Reading a nanobody interface on a MaoC-like domain protein

One arginine stands out on this target: it is the only charged residue in a patch made mostly of greasy and aromatic side chains. The target is a MaoC-like domain-containing protein from Bacteria, and the binder is a nanobody. Nothing here was measured in a laboratory; the structures and the effects on binding are all computed predictions.

Target sequence: MTDFHVSVGECYTFSKTVSESDVYLFAGLTGDLAPNHVNEAMMAKTSYGARIAHGALLVGFMSTASTHVIGANDAENETAVSLGYDKVRFLAPVYFGDTVTVTYSIDRIDPERRRSEADIKVTNQAGVLVAVARHILKWVPNS
Starting nanobody: EVQLVESGGGLVQAGGSLRLSCVASGITIDAGAMAWYRQPPGNERDWVATIFYDDLFYADSVKGRFTVSRDNAKNTLYLQMNSLEPEDTATYYCWDSAGRIWGQGTLVTVSS

Predicted starting complex, target first:
């Protein structure tokens, strides 16, 4: 049942404190300078109360977790590529200074289609679920 | 003072139903996400359901059995729990994103 590069039940974690520099680098790189992320005085007037990280930055951290899967399972003759993320949801805000933990759990493999599927949960330091997604890796021949 | 107060917990037999309430005071619940979590005895707190305006999200273990809803006029979040199983035994907490606060919890015990 495990005649593939990865196995059902494999779980990888990645944890990082989200800094102001992380958010501002992401904003500068992507051009997403929405006041939500860069204007503290404006956000103080909202129900959020402070600047928040981009939801899309969290998807970047999910990508980091998938890289651990790739590095841990050095597949000869194939390259793992991200096929996509399904049903990405941002369930709670992430504030500057929050520590997020990405839990990447493989729950399905498809050796015929050369795919793995993972359930992703992102939690903060208080145990709040801040994001979920499903990630699909595709393993393509090098030649 | 900002508070969330859960109620409606108790002892129920497997297959039964309970409705939990979470009344907010000192804050309006219409401004963000609210959620239910549960902590089984001796275990970590688990996510159960989230409501964000008209968007509803559920943990796989409760889909089809639990329904989260919100009555903004009463400043109250609800969790309707049907077809209860012994594995649903836990202290249930509500959480509010706008206040960044937790309630004190209400105990649900499901007996076989």
């Amino acid at each position: 049942m495990t005649d593939f590069h990865v196995s059902v039940g494999e779980c990888y974690t990645f944890s990082k404190t989200v800094s102001e520099s992380d958010v501002y680098l992401f904003a500068g790189l992507t051009g997403d300078l929405a006041p939500n992320h860069v204007n503290e005085a404006m956000m103080a007037k909202t129900s959020y109360g402070a600047r928040i990280a981009h939801g899309a930055l969290l998807v970047g951290f999910m990508s980091t977790a998938s890289t651990h899967v790739i590095g841990a399972n050095d597949a000869e003759n194939e390259t793992a590529v991200s096929l996509g993320y399904d049903k990405v949801r941002f369930l709670a805000p992430v504030y500057f200074g929050d520590t997020v933990t990405v839990t990447y759990s493989i729950d399905r493999i498809d050796p015929e289609r050369r795919r793995s599927e993972a359930d992703i949960k992102v939690t903060n330091q208080a145990g709040v679920l801040v994001a979920v997604a499903r990630h699909i890796l595709k393993w393509v021949p090098n030649s | 003072e900002v508070q969330l107060v859960e109620s409606g917990g108790g002892l129920v037999q497997a297959g039964g139903s309970l409705r939990l309430s979470c009344v907010a005071s000192g804050i309006t619940i219409d401004a963000g996400a609210m959620a239910w979590y549960r902590q089984p005895p001796g275990n970590e707190r688990d996510w159960v359901a989230t409501i964000f305006y008209d968007d509803l999200f559920y943990a796989d273990s409760v889909k089809g059995r639990f329904t989260v809803s919100r009555d903004n006029a009463k400043n109250t979040l609800y969790l309707q729990m049907n077809s209860l199983e012994p594995e649903d035994t836990a202290t249930y907490y509500c959480w509010d994103s706008a206040g960044r606060i937790w309630g004190q919890g209400t105990l649900v015990t499901v007996s076989s």

Residues are counted sequentially along each chain shown, not by an antibody scheme. The arginine is the target's Arg89. Around it lie the target's Ser47, Tyr48, Phe90, Leu91, Pro93, Tyr95, Val128 and Leu129. In the starting model, the binder's Phe57 lies against Arg89 and Leu91, Trp47 covers Leu91 and Leu129, Trp95 and Trp102 rest on Val128, and Arg100 lies along Tyr95. The side chain of Tyr37 also hydrogen-bonds to the backbone of Leu129. This design is the first baseline. Each candidate mutates the current baseline.

1. Q: What does serine in place of Ala98, in CDR3, do?
A: It is computed to be neutral, and the baseline stays. Ala98 makes only slight contact with the target's Ser47, and Ser98 does the same. The added hydroxyl is polar but probably too small to matter here, since it finds no new partner.

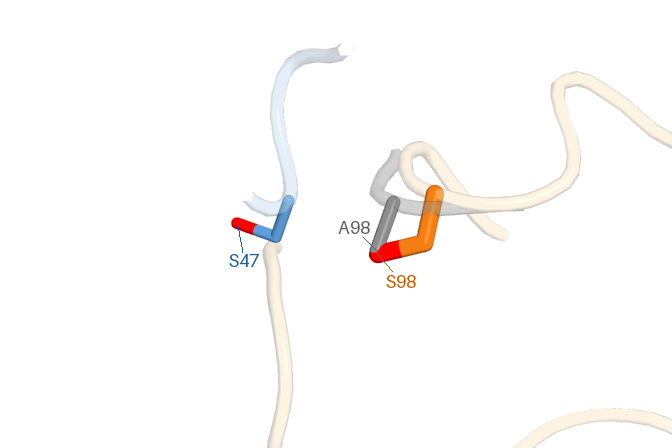
Serine in place of Ala98 near the target's Ser47, with the old side chain gray, the new one orange and the target blue. Only one of the repeated predictions is pictured each time, with dashes for its possible hydrogen bonds; the discussion ignores those that don't recur across predictions.

2. Q: Now asparagine replaces Ala98 and serine replaces Arg100, both in CDR3. How does the pair fare?
A: The pair is disfavored by the calculation, and the baseline stays. Arg100 had lain against the target's Tyr95, while Ala98 only grazed Ser47. The new model is too uncertain for contacts to be read. Serine is much shorter than arginine and uncharged, so losing the cover on Tyr95 may contribute, but the two mutations cannot be separated.

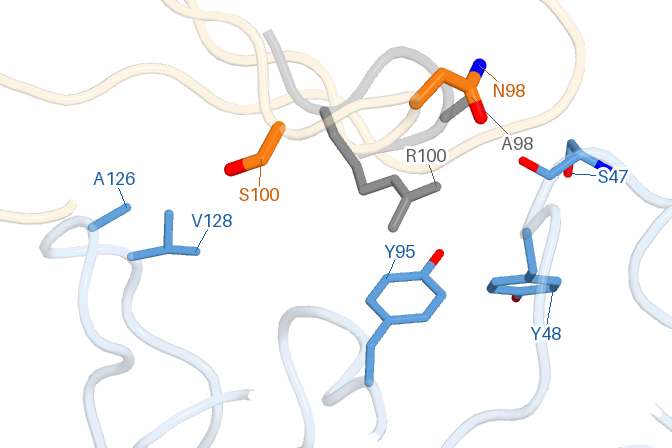
Serine in place of Arg100 and asparagine in place of Ala98, with the target's Ser47, Tyr48, Tyr95, Ala126 and Val128.

3. Q: Three mutations come together: valine in place of Ile29 and proline in place of Ala33, both in CDR1, and serine in place of Ala98. What is the verdict?
A: The trio is predicted to improve binding, and it becomes the baseline. The contacts do not explain why. Residue 29 has no steady target contact before or after, residue 33 still brushes Leu91, and residue 98 still brushes Ser47. Serine at 98 was neutral alone, so the gain more likely involves the CDR1 changes, though nothing here separates them.

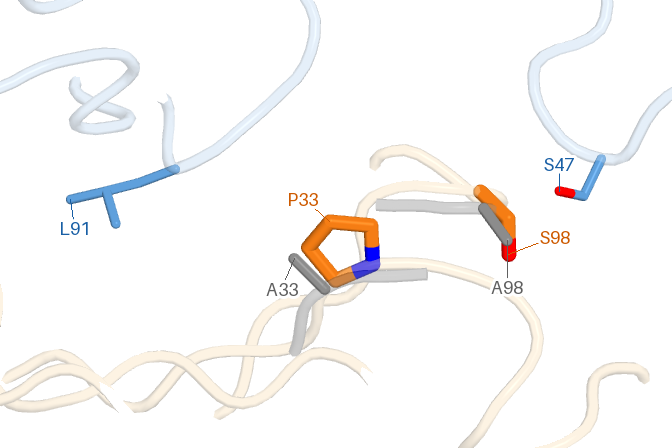
Serine in place of Ala98 and proline in place of Ala33, near the target's Ser47 and Leu91.

4. Q: Leucine replaces Phe52 in CDR2, leucine replaces Trp95 in CDR3, and alanine replaces Gly99 in CDR3. What is the net effect?
A: There is no predicted change to speak of, so the baseline stays. The light touch of residue 52 moves from Tyr48 to Phe90. Leu95 keeps Val128 but gives up Ala92, and residue 99 has no steady contact either way. Elsewhere, Tyr53 gains a hydrogen bond to Tyr48, Ser97 settles on Ala92, and the backbone of Ser98 bonds to Tyr95, while the backbone bond from Ala31 to Ser47 disappears. Gains and losses may cancel, so a neutral total does not show that each mutation is neutral.

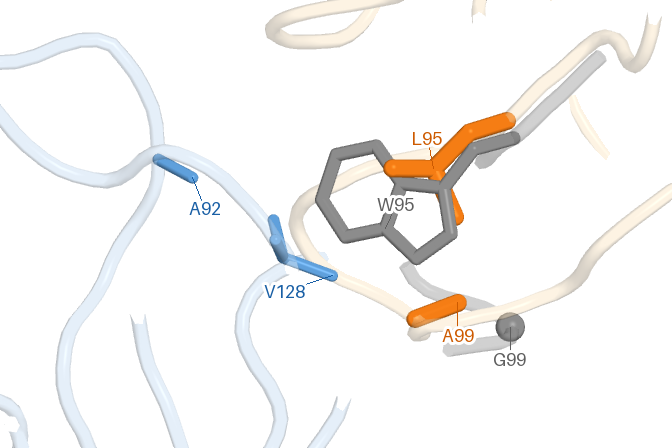
Leucine in place of Trp95 and alanine in place of Gly99, with the target's Ala92 and Val128.

5. Q: What follows from arginine in place of Thr50, in CDR2, together with alanine in place of Ser97, in CDR3?
A: A large predicted loss; the baseline stays. Thr50 had touched Leu91 lightly, and Ser97 had rested on Pro93. The new pose cannot be trusted in detail. A long, charged side chain beside greasy Leu91 is a plausible cause, but the change at 97 may share the blame.

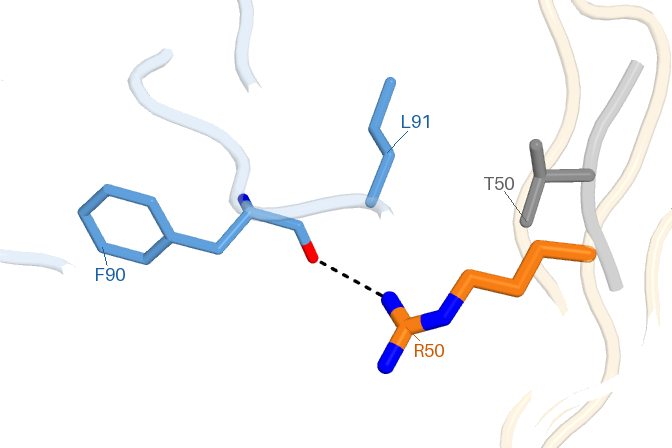
Arginine in place of Thr50, near the target's Phe90 and Leu91.

6. Q: Valine replaces Phe52 in CDR2, while tryptophan replaces Ser97 and tyrosine replaces Arg100 in CDR3. Does the target accept them?
A: This candidate is strongly disfavored by the calculation, and the baseline stays. Before the change, Phe52 grazes Tyr48, Ser97 rests on Pro93 and Arg100 covers Tyr95; afterwards the model gives no dependable placement. Tryptophan is far larger than serine and may not fit at 97, though the three mutations remain entangled.

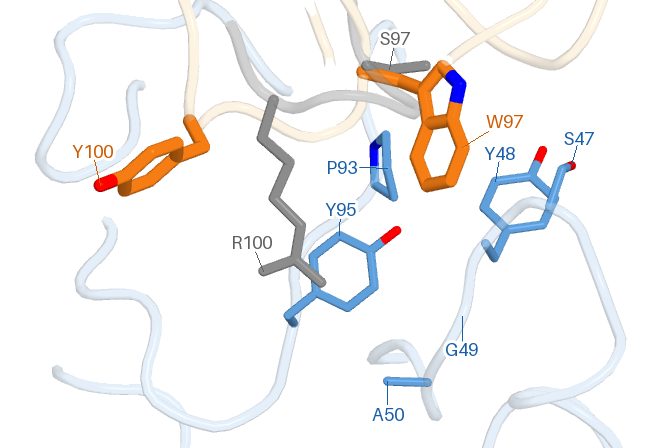
Tryptophan in place of Ser97 and tyrosine in place of Arg100, around the target's Ser47, Tyr48, Gly49, Ala50, Pro93 and Tyr95.

7. Q: Two aromatics are exchanged for leucine, at Phe57 in CDR2 and at Trp95 in CDR3. What does the smaller pair do?
A: It is computed to be favorable and becomes the baseline. Leu57 still packs against Arg89 and Leu91, and Leu95 keeps Val128 while letting go of Ala92. The whole pose shifts: Pro33 now rests on Leu91 and the backbone of Ser98 bonds to Tyr95, at the cost of the backbone bond from Ala31 to Ser47. Less bulk may let the binder settle better, but the share of each leucine is unknown.

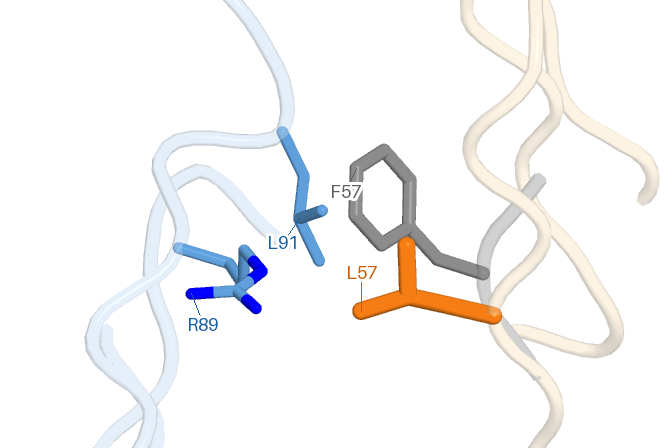
Leucine in place of Phe57, beside the target's Arg89 and Leu91.

8. Q: Proline replaces Ala31 in CDR1 and Leu57 in CDR2, and arginine replaces Ser97 in CDR3. What results?
A: The combination is predicted to impair binding, so the baseline stays. Residue 31 loses its faint touch on Ser47. Pro57 no longer covers Arg89 and only grazes Leu91, whereas Arg97 makes the same light contacts with Ser47, Tyr48 and Pro93 as serine did. The smaller greasy surface of proline at 57 is a likely contributor, not a proven one.

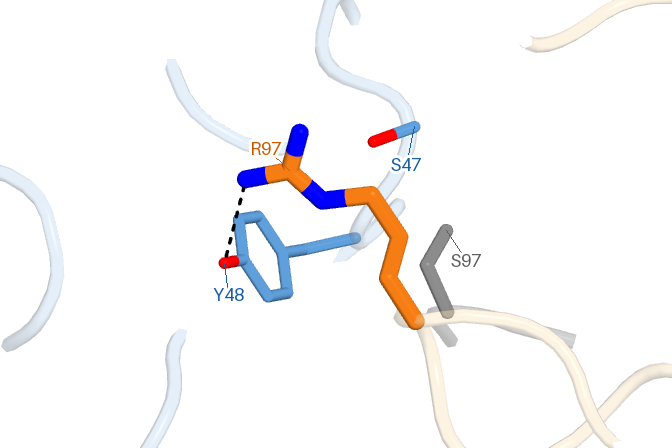
Arginine in place of Ser97, near the target's Ser47 and Tyr48.

9. Q: Phenylalanine returns in place of Leu57, proline takes the place of Leu95, and tyrosine takes the place of Ser98. How does this CDR2 and CDR3 mixture score?
A: It brings a large predicted loss, and the baseline stays. The baseline had Leu57 on Arg89 and Leu91, Leu95 on Val128, and a backbone bond from Ser98 to Tyr95. None of these can be confirmed in the new, unsettled model. Tyrosine is much bulkier than serine and may crowd position 98, but no single mutation can be blamed.

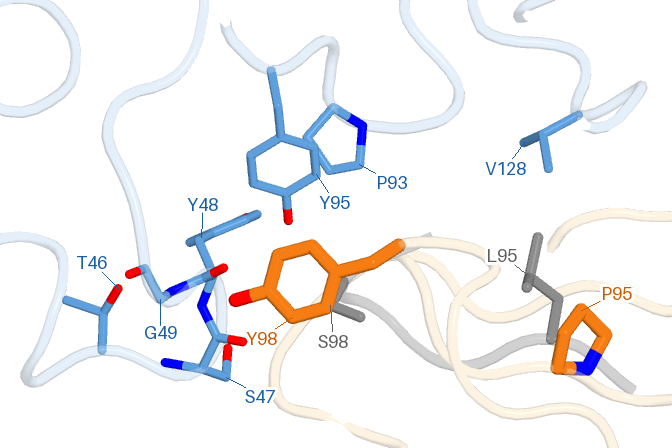
Tyrosine in place of Ser98 and proline in place of Leu95, laid onto the earlier design's pose, with the target's Thr46, Ser47, Tyr48, Gly49, Pro93, Tyr95 and Val128.

10. Q: In CDR3, alanine replaces Gly99 and threonine replaces Arg100. What becomes of the interface?
A: The pair is predicted to impair binding severely, and the baseline stays. Gly99 had lightly touched Pro93 and Val128; Ala99 has no steady contact. Thr100 leaves Tyr95 and merely grazes Ala126 and Val128, perhaps because it is too short to cover the tyrosine. Ser98 gains packing on Pro93, yet Tyr37 and Trp102 both lose theirs on Val128.

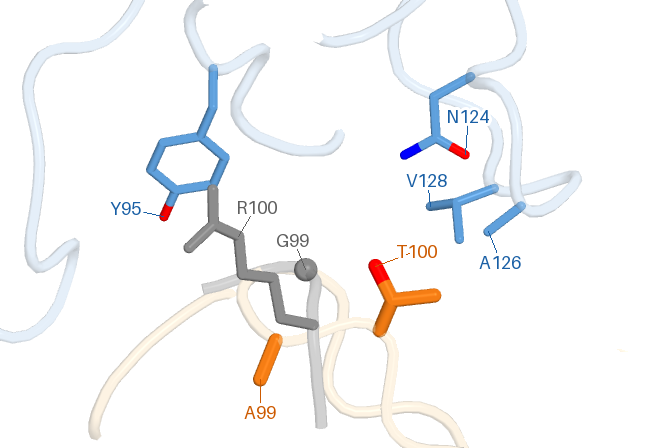
Threonine in place of Arg100 and alanine in place of Gly99, with the target's Tyr95, Asn124, Ala126 and Val128.

11. Q: Can methionine serve at three places at once, replacing Thr50 in CDR2 and both Gly99 and Arg100 in CDR3?
A: The calculation strongly disfavors it, so the baseline stays. Met50 still packs on Leu91, but Met99 has no steady contact, and Met100 trades Tyr95 for faint touches on Asn124, Gln125, Ala126 and Val128. Ala31 regains its backbone bond to Ser47 and Ser97 reaches Ala92. Against that, Pro33 leaves Leu91, and Tyr37 and Trp102 leave Val128. Methionine lacks arginine's charge, which may matter beside Tyr95, though three changes are mixed here.

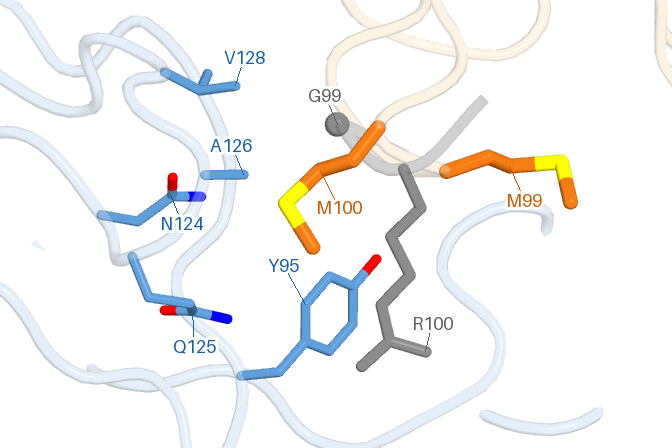
Methionine in place of Arg100 and Gly99, with the target's Tyr95, Asn124, Gln125, Ala126 and Val128.

12. Q: What does alanine in place of Gly99 do by itself?
A: Alone, it produces a large predicted loss, and the baseline stays. The light contacts with Pro93 and Val128 vanish, the pose shifts, and Trp102 comes off Val128. Arg100 gains a hydrogen bond to the backbone of Pro93 and a salt bridge with the target's Asp98, but these do not rescue the prediction. Even one added methyl group may be too much here. The same mutation sat in a neutral trio earlier, when residue 99 had no steady contact, so its cost may depend on the pose.

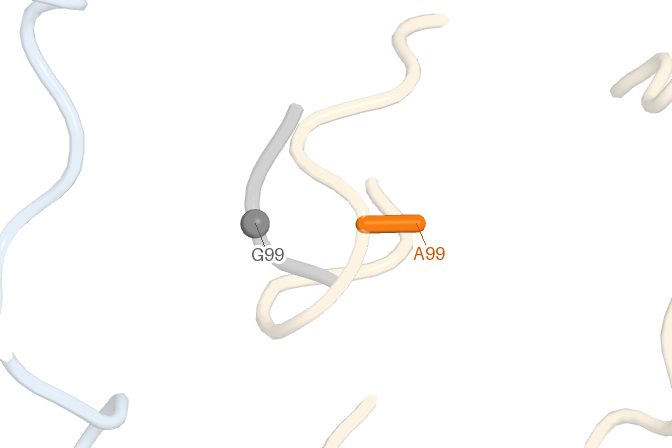
Alanine in place of Gly99, with the old binder laid onto the new pose; no target residue is close enough to be drawn.

13. Q: And leucine in place of Phe52, in CDR2, on its own?
A: It is strongly favored by the calculation and becomes the baseline. Phe52 had no steady target contact, whereas Leu52 packs against Arg89. The slimmer side chain probably fits better alongside the greasy part of the arginine, and here the predicted gain belongs to one mutation.

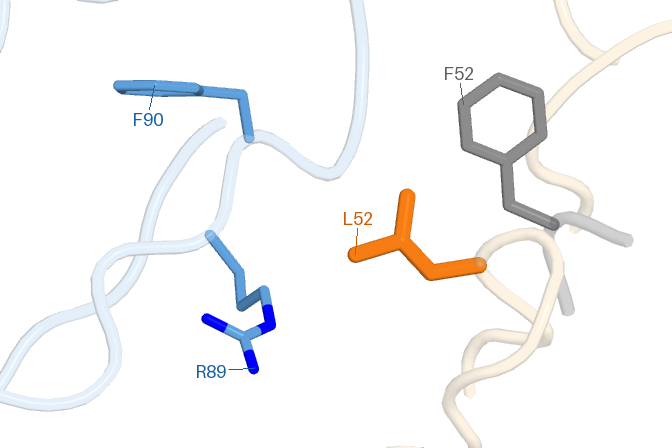
Leucine in place of Phe52, near the target's Arg89 and Phe90.

14. Q: Tryptophan replaces both Leu95 and Arg100 in CDR3. Do two large aromatics help?
A: They are computed to be highly unfavorable, and the baseline stays. On paper the contacts look rich: Trp95 covers Ala92 as well as Val128, and Trp100 covers Pro93 as well as Tyr95. However, the backbone bond from Ser98 to Tyr95 is lost. The extra bulk may disturb the loop, so more contact need not mean better predicted binding.

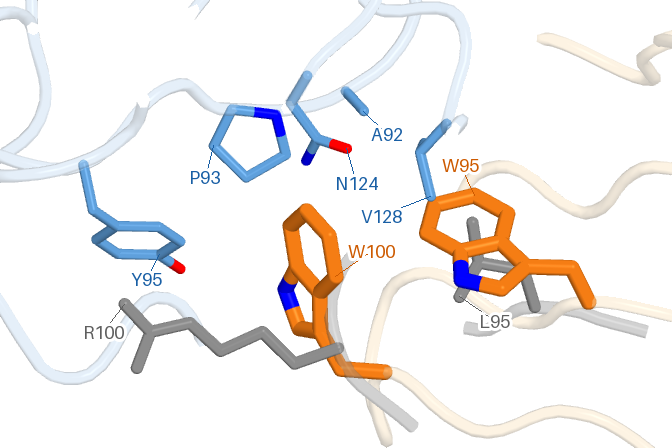
Tryptophan in place of Arg100 and Leu95, with the target's Ala92, Pro93, Tyr95, Asn124 and Val128.

15. Q: Three CDR2 mutations arrive together: isoleucine in place of Thr50, phenylalanine in place of Leu52, and isoleucine in place of Leu57. What do they do?
A: They carry a large predicted loss, leaving the baseline in place. Ile50 stays on Leu91 and Phe52 stays on Arg89, but Ile57 moves from Arg89 to Leu91. Trp47 leaves Leu91 for the target's Lys121. Isoleucine is as greasy as leucine but differently shaped, which may explain the lost cover on Arg89; the individual costs stay unknown.

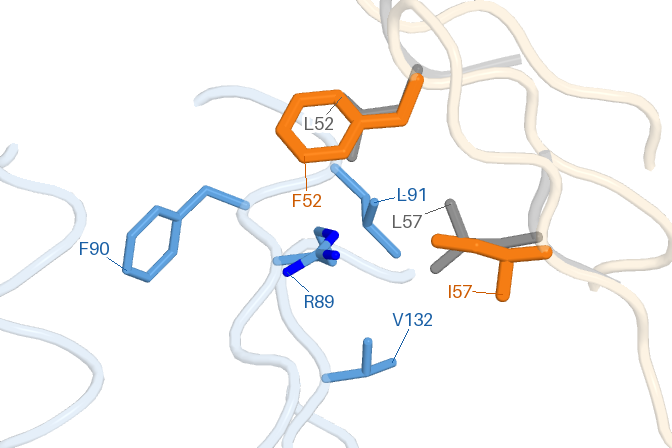
Isoleucine in place of Leu57 and phenylalanine in place of Leu52, with the target's Arg89, Phe90, Leu91 and Val132.

16. Q: What if leucine alone replaces Thr50, in CDR2?
A: Binding is predicted to suffer greatly, and the baseline stays. Leu50 still packs on Leu91, just as Thr50 does, but Trp47 loses its own packing there. The larger side chain may crowd the tryptophan out, so a greasy match at one position seems to cost a neighbor its place.

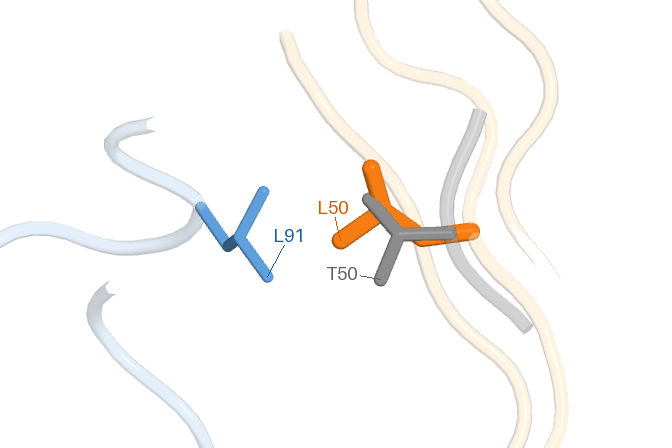
Leucine in place of Thr50, beside the target's Leu91.

The best design overall is therefore the baseline set by leucine at 52. It differs from the start by Val29, Pro33, Leu52, Leu57, Leu95 and Ser98, and is predicted to bind far better than the start.

Final nanobody: EVQLVESGGGLVQAGGSLRLSCVASGITVDAGPMAWYRQPPGNERDWVATILYDDLLYADSVKGRFTVSRDNAKNTLYLQMNSLEPEDTATYYCLDSSGRIWGQGTLVTVSS

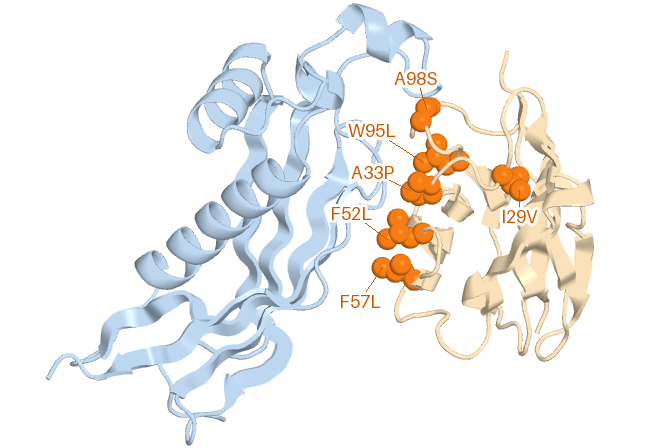
The whole final complex, target pale blue and binder pale orange, with the side chains that differ from the start as orange spheres.

What does this target want from a binder? The predictions favor medium-sized greasy side chains around Arg89: leucine at 52, which is supported on its own, and leucine at 57, which arrived with another change. Asp55, never varied here, adds a salt bridge to Arg89 in the final model. Near Leu91, they favor keeping Thr50 small so that Trp47 can stay in place; leucine there is costly alone, and arginine, methionine and isoleucine appear only in losing combinations. Pro33 also rests on Leu91, though its own share of the gain is unproven.

Over Val128, the model uses Leu95, Tyr37 and Trp102, with Tyr37 also bonding to the backbone of Leu129. Beside Tyr95, it favors a long, charged Arg100: serine, tyrosine, threonine, methionine and tryptophan all accompany predicted losses, but always with other mutations. Ser98 contributes through its backbone, and a small residue there seems safest. Gly99 is best left bare in the current pose. At 97, alanine, tryptophan and arginine all appear in losing mixtures, so serine is the cautious choice. Above all, the predictions favor fit over bulk: an added contact helps only if its neighbors keep theirs.